The starting design was a 122-residue nanobody set against the antitoxin Xre/MbcA/ParS-like toxin-binding domain-containing protein of Luteibacter yeojuensis, with all three CDR loops on a surface of helices and connecting loops. All structures and outcomes here are computed predictions, and none was measured.

Target sequence (possibly one domain of the protein): MDMLAVLDQASRIDPDRGRVYRWYADDPIAGLGDRTAADLVRAGETSRLLALLREIEAAERSARHVRGK

Starting nanobody: QVQLQESGGGLVQAGDSLRLSCTTSGSLISYYAMGWFRQAPGEEREFGASISSSGSTDYADSVKGRFTISRDNAKNTVYLQMNSLKAEDTAVYYCAAGIFPSGLRSGVYVYWGQGTQVTVSS

Structure prediction before any mutation:
Amino acid sequence: MDMLAVLDQASRIDPDRGRVYRWYADDPIAGLGDRTAADLVRAGETSRLLALLREIEAAERSARHVRGK
Amino acid sequence: QVQLQESGGGLVQAGDSLRLSCTTSGSLISYYAMGWFRQAPGEEREFGASISSSGSTDYADSVKGRFTISRDNAKNTVYLQMNSLKAEDTAVYYCAAGIFPSGLRSGVYVYWGQGTQVTVSS
Repeated sequence: MDMLAVLDQASRIDPDRGRVYRWYADDPIAGLGDRTAADLVRAGETSRLLALLREIEAAERSARHVRGK
Repeated sequence: QVQLQESGGGLVQAGDSLRLSCTTSGSLISYYAMGWFRQAPGEEREFGASISSSGSTDYADSVKGRFTISRDNAKNTVYLQMNSLKAEDTAVYYCAAGIFPSGLRSGVYVYWGQGTQVTVSS
């Protein structure tokens, strides 16, 4: 399912399923027109959202040595 | 990618106000929640305030009513307005950024700035 694909991809950034699901369902994203991840999936924009999450994961990997403990 | 630089710290008197700024670098910041933590000498870093990418705010009880977090995504900047400062507010203040607001509140999976010193003398 598209929702599960988004949750799985987001969990690569933060493995806590509860935080990820709350974000998916409840957190409007300014960079996406103040829509939640769930809104994007309902609008048929799952591929765009997955691409964004991959870009964020890649940026996270690049900055890994800069992150605090 | 995401780099954070705090500014605006300094020495002030109890009762004074001070505004901290945190500028970010990176093209993805409009997808991030932003926050402020603080660390007094000998203590663990503690949550102060956060703001979601869409502007929803959250505050620790110890600063609620005195501190206000805001953001300007066009300028890649988050602000902490600190009013009615107390000696207990003396700390290094750290800007933080994270995708998931509840992860940010917990201080996990976040980017950190270098910190700016705030000293409140009585």

Numbering runs sequentially along each chain, not by an antibody scheme. CDR1 and CDR2 met the target's P28 to L32 loop, and CDR1 also reached the helix carrying E55 and I56. CDR3 stretched from the target's A10 to D27 region across to E60 and A63. Each variant was compared with the parent, meaning the best design up to that point.

The first variant combined Y31->H in CDR1 with G103->I in CDR3. Y31 had rested against the target's I29, G31, L32 and L52, while G103 only grazed D14 and R19. The pair was predicted to be strongly deleterious, and no reliable pose emerged. Histidine offers less surface to a hydrophobic patch, and isoleucine adds branched bulk beside charged residues, so either could have been responsible.

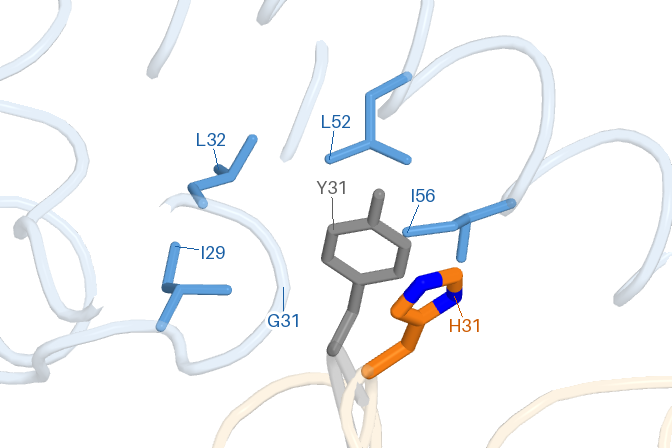
Y31->H, overlaid on the parent's pose near target I29, G31, L32, L52 and I56, with the old side chain gray, the new one orange and target residues blue. The close-ups each come from a single predicted structure, whose polar contacts are dashed; the text counts only contacts that most of the models share.

L28->I changed a CDR1 leucine that lay against the target's E55 and I56. This variant was a poorer predicted binder. I28 made no consistent contact with the target. Isoleucine is just as hydrophobic but branches closer to the backbone, so it probably could not reach the helix as leucine had.

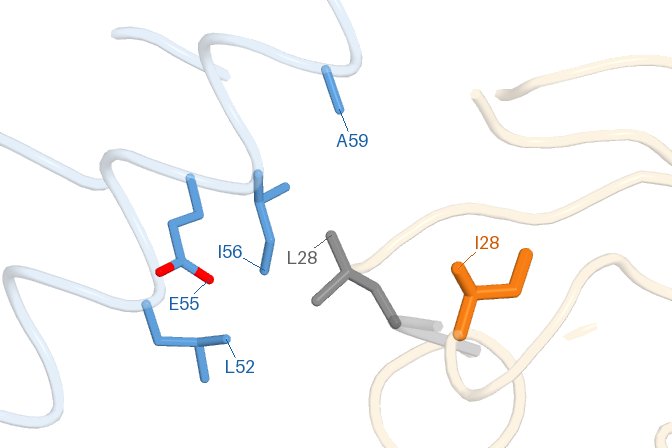
L28->I beside target L52, E55, I56 and A59.

Next, S54->D in CDR2 was paired with F100->Y in CDR3. S54 had touched the target's P28 and hydrogen-bonded to its backbone, and F100 had nestled among A10, I13, D14, V20 and W23. The result was a much poorer predicted binder, which could not be placed confidently. A charge beside the target's backbone and a hydroxyl in a largely nonpolar pocket were both plausible costs.

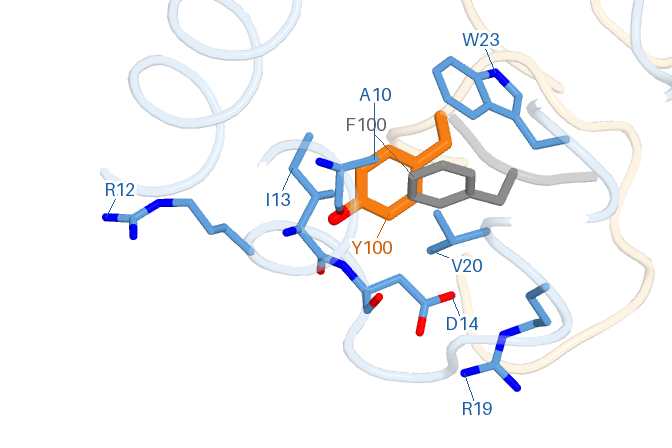
F100->Y, overlaid on the parent's pose among target A10, R12, I13, D14, R19, V20 and W23.

G103->S gave a small side chain to the CDR3 glycine that had skimmed the target's D14 and R19. It was predicted to be beneficial, and the variant became the parent. S103 hydrogen-bonded to both residues. A hydroxyl can donate and accept hydrogen bonds, which likely suited a spot between an acid and a base while taking up little room.

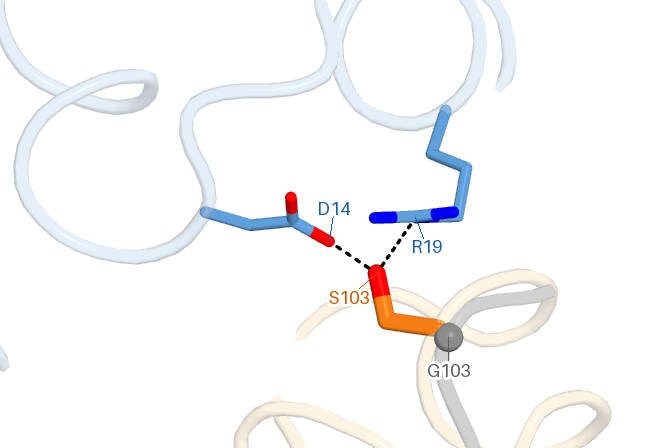
G103->S with target D14 and R19.

One position earlier, S102->E replaced a serine that leaned on the target's R19. This gave a better predicted binder and was carried forward alongside S103. E102 kept the R19 contact and also reached R22, forming a salt bridge with it. The longer, negative side chain appeared well matched to this pair of arginines.

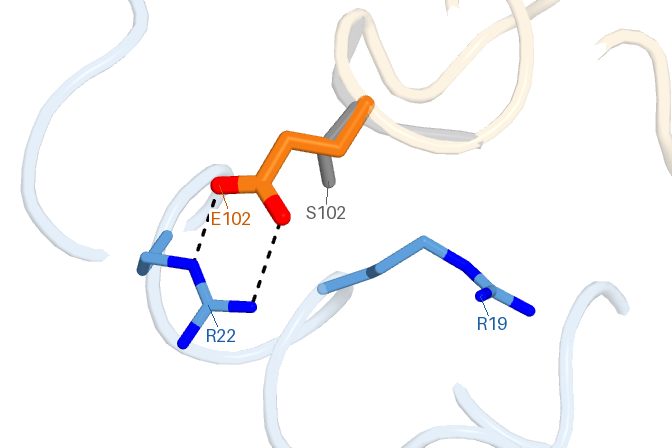
S102->E with target R19 and R22.

Back in CDR1, Y32->E altered a tyrosine with only glancing contact to the target's I56 and E60. The mutation was predicted to be highly deleterious. With no dependable pose, the cause was uncertain. Repulsion from E60 was one possibility, and loss of a ring that supported the nanobody's loops was another.

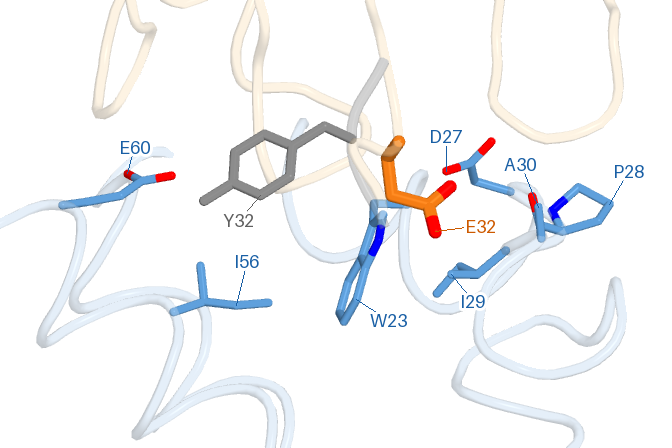
Y32->E, overlaid on the parent's pose near target W23, D27, P28, I29, A30, I56 and E60.

S54->D was then made alone, again replacing the serine that hydrogen-bonded to the backbone of the target's P28. The variant was a far poorer predicted binder. D54 lost that bond and merely brushed P28, A30 and D34. An aspartate side chain cannot normally donate a hydrogen bond to a backbone carbonyl, and the target's D34 may have repelled it. This mutation could therefore have accounted for the earlier double's result, leaving the effect of F100->Y unknown.

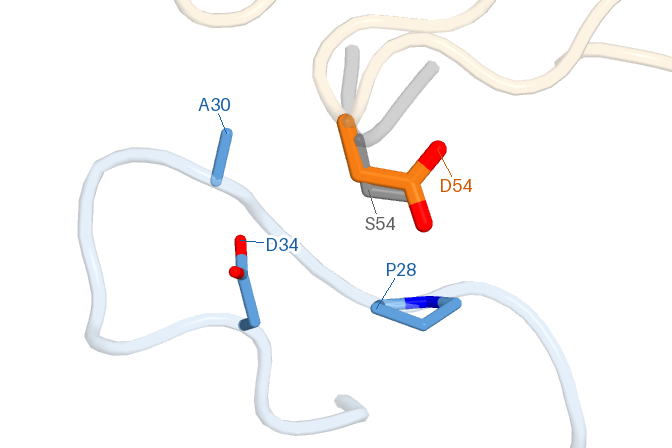
S54->D beside target P28, A30 and D34.

F100->L put an aliphatic side chain in place of the ring held by the target's A10, I13, D14, V20 and W23. The change was predicted to be deleterious. L100 touched D14, R19, V20 and W23 but no longer reached A10 or I13, and the nanobody's P101 lost a contact it had been making with W23. Leucine was probably too small to fill the pocket and hold the neighboring loop in place.

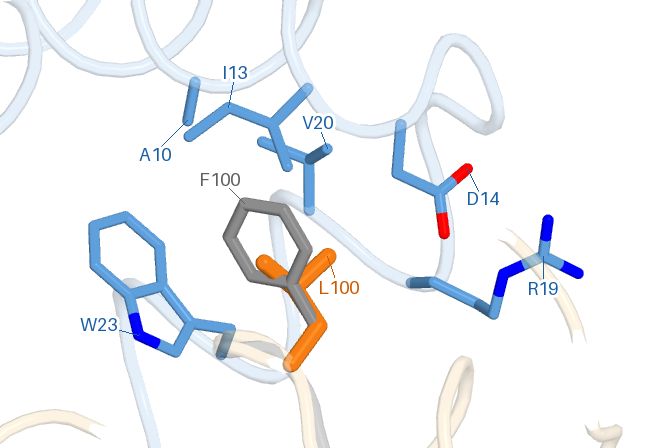
F100->L among target A10, I13, D14, R19, V20 and W23.

S27->N changed a CDR1 serine that just reached the target's E55. It was predicted to be neutral, so the parent stayed. N27 had no lasting contact with the target, suggesting that there had been little to lose at this edge of the interface.

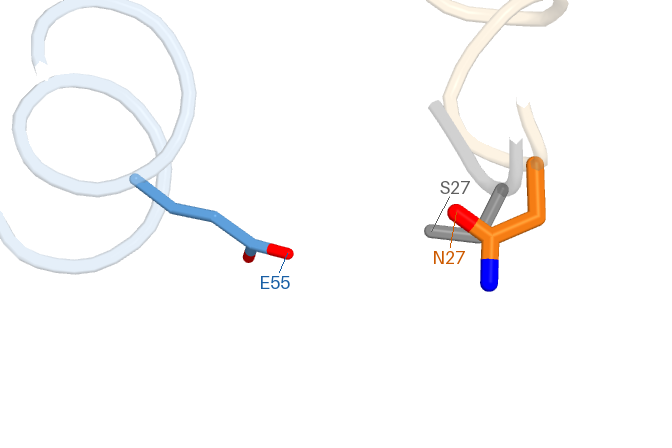
S27->N near target E55.

The same serine, with its light touch on E55, was also changed by S27->H. The variant was neither a better nor a poorer predicted binder, and it was not kept. H27 did lie against E55 and hydrogen-bond to it, while the nanobody's I99 picked up the target's I13 and its Y111 picked up A59. The contacts did not explain the flat result, though a hydrogen bond exposed to water often adds little.

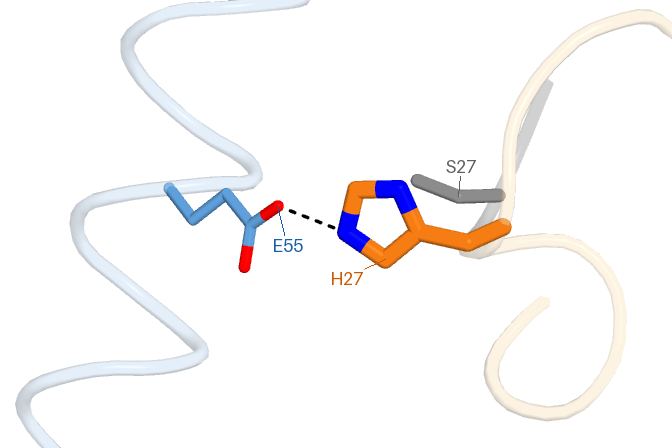
S27->H near target E55.

Y32->K placed a positive charge where the CDR1 tyrosine had lightly met the target's I56 and E60. This was a much poorer predicted binder, and it yielded no trustworthy pose. Since both charges had fared badly here, repulsion from E60 could not be the whole explanation. More likely the tyrosine itself mattered, perhaps by shaping the loops, or the site tolerated charge poorly.

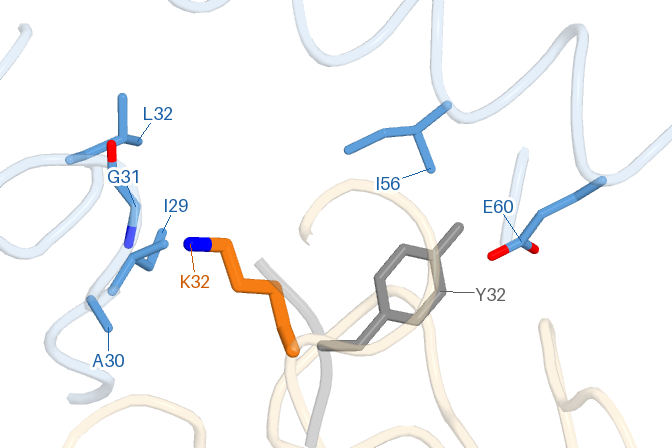
Y32->K, overlaid on the parent's pose near target I29, A30, G31, L32, I56 and E60.

S103->V exchanged the hydroxyl that bonded to the target's D14 and R19 for a small nonpolar branch. The prediction was strongly deleterious. V103 made only faint contact with those residues, and the nanobody's P101 came away from W23. Glycine had been workable here without the hydrogen bonds, so valine probably also crowded the site or distorted CDR3.

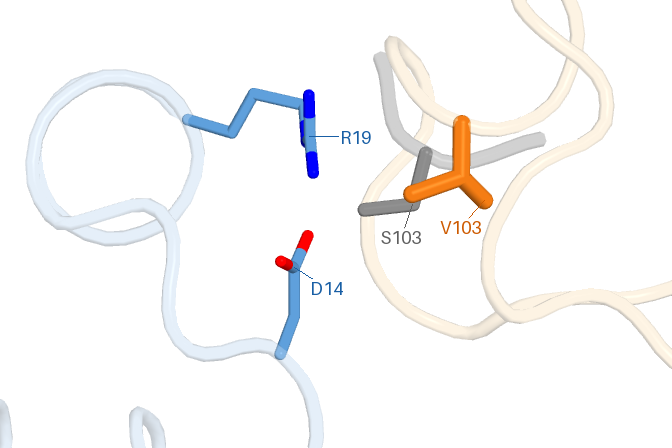
S103->V with target D14 and R19.

S103->L replaced that same serine, partner to D14 and R19, with a longer hydrophobic side chain. It too made a far poorer predicted binder, this time without a credible pose. Moving the branch away from the backbone had not helped, which suggested that nonpolar bulk in general was unwelcome. By extension, G103->I may well have contributed to the first variant's result.

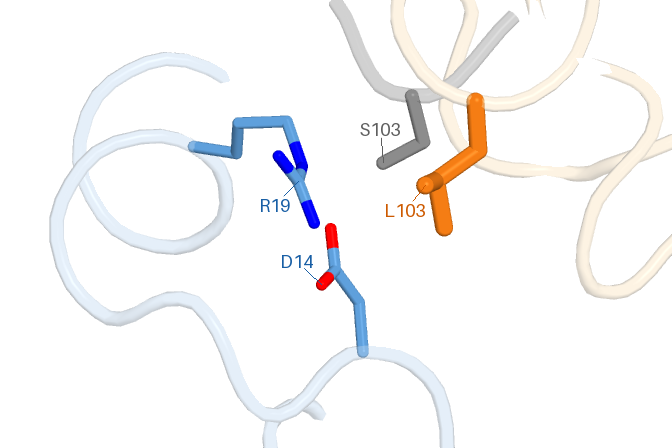
S103->L near target D14 and R19.

Another variant joined S103->H with Y109->F, both in CDR3. S103 had bonded to the target's D14 and R19, and Y109 had lain against D14 and P15. Together they were predicted to be severely deleterious. H103 bonded to D14 but not R19, F109 kept the tyrosine's contacts, and the nanobody's Y111 gained R67. Across the interface, its S30 and S54 lost their hydrogen bonds to the backbone of the target's G31 and P28, and Y31 lost L32. The bulkier histidine may have tilted the whole nanobody, although Y109->F could not be cleared of blame.

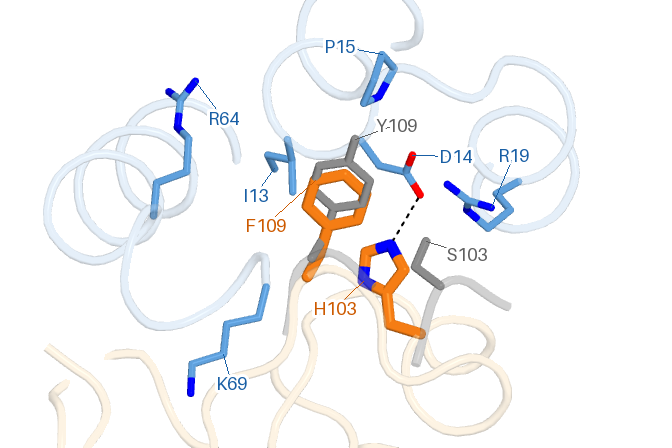
S103->H and Y109->F with target I13, D14, P15, R19, R64 and K69.

M34->V in CDR1 was tried together with Y111->L in CDR3. M34 had no regular contact with the target, whereas Y111 hydrogen-bonded to the backbone of A59 and E60 and rested on E60 and A63. The double was a better predicted binder and took over as parent. V34 also stayed off the target. L111 gave up the hydrogen bonds and settled against E60 and R64, and the nanobody's Y32 now pressed on E60. Leucine may have fitted the helix more closely, or valine may have adjusted the loops from within, but neither was tested alone.

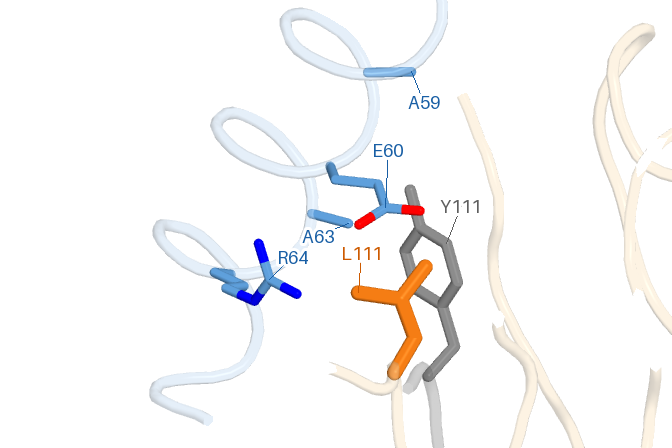
Y111->L with target A59, E60, A63 and R64.

L28->F and Y31->R were combined in CDR1. L28 had covered the target's E55 and I56, and Y31 had sat against I29, G31, L32, L52 and I56. The pair was predicted to be very deleterious, with no convincing pose. Arginine would have brought a charge onto a hydrophobic patch, and phenylalanine may have been too large for the leucine's place. Their separate effects remained unknown.

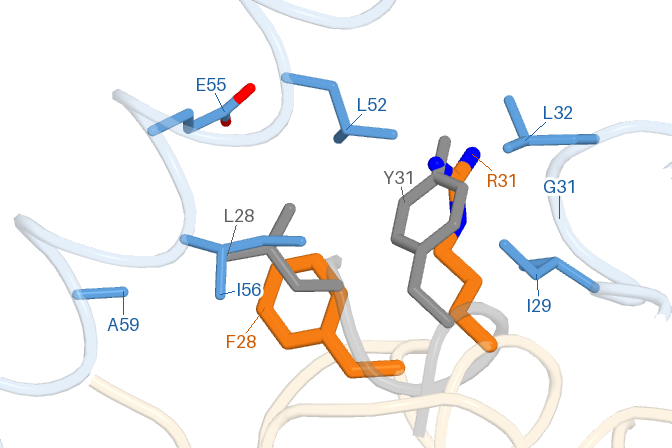
L28->F and Y31->R, overlaid on the parent's pose near target I29, G31, L32, L52, E55, I56 and A59.

S52->G removed a CDR2 side chain that only fringed the target's D27. This was predicted to be neutral, and the parent was retained. G52 had no stable target contact, but the nanobody's S54 gained hydrogen bonds to the A30 backbone and D34, and its W112 backbone bonded to R67. Why these brought no net gain was unclear, though added loop flexibility might have offset them.

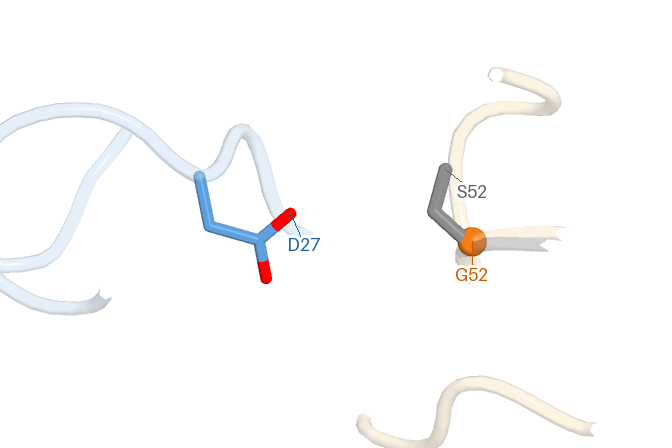
S52->G near target D27.

The best design overall carried M34->V, S102->E, G103->S and Y111->L. It was a much better predicted binder than the start, and its interface was modelled with confidence.

Final nanobody: QVQLQESGGGLVQAGDSLRLSCTTSGSLISYYAVGWFRQAPGEEREFGASISSSGSTDYADSVKGRFTISRDNAKNTVYLQMNSLKAEDTAVYYCAAGIFPESLRSGVYVLWGQGTQVTVSS

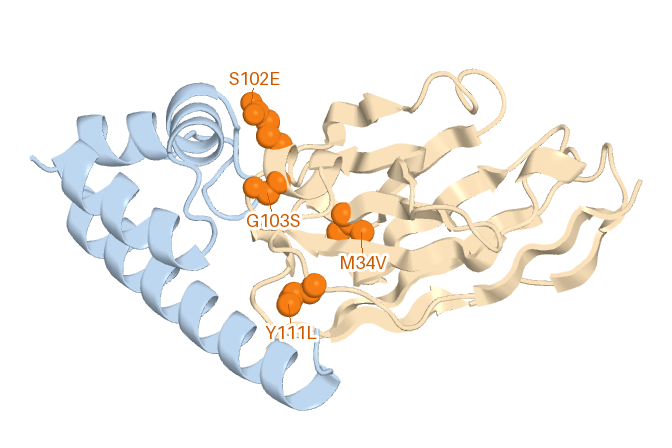
The whole final complex, with the target pale blue, the nanobody pale orange and side chains that differ from the start as orange spheres.

For this target, the predictions favored a CDR3 with nonpolar packing and well-placed polar groups side by side. Phenylalanine at nanobody position 100 filled the pocket around the target's A10, I13, V20 and W23 better than leucine did. Glutamate at 102 suited R19 and R22, and a small serine at 103 linked D14 and R19. Y109 covered D14 and P15, and leucine at 111 was favored against E60 and R64, at least in company with V34.

In the other loops, the predictions favored keeping L28 against the target's E55 and I56, Y32 beside E60, and an uncharged hydrogen-bond donor, S54, at the P28 backbone. Y31 stayed on the hydrophobic patch around I29, L32 and L52, though its replacements were only tested in pairs. Nanobody positions 27 and 52 tolerated the changes tried but offered no predicted gain. The changes to avoid were nonpolar bulk at 103, either charge at 32, aspartate at 54, and even the conservative-looking swaps L28->I and F100->L.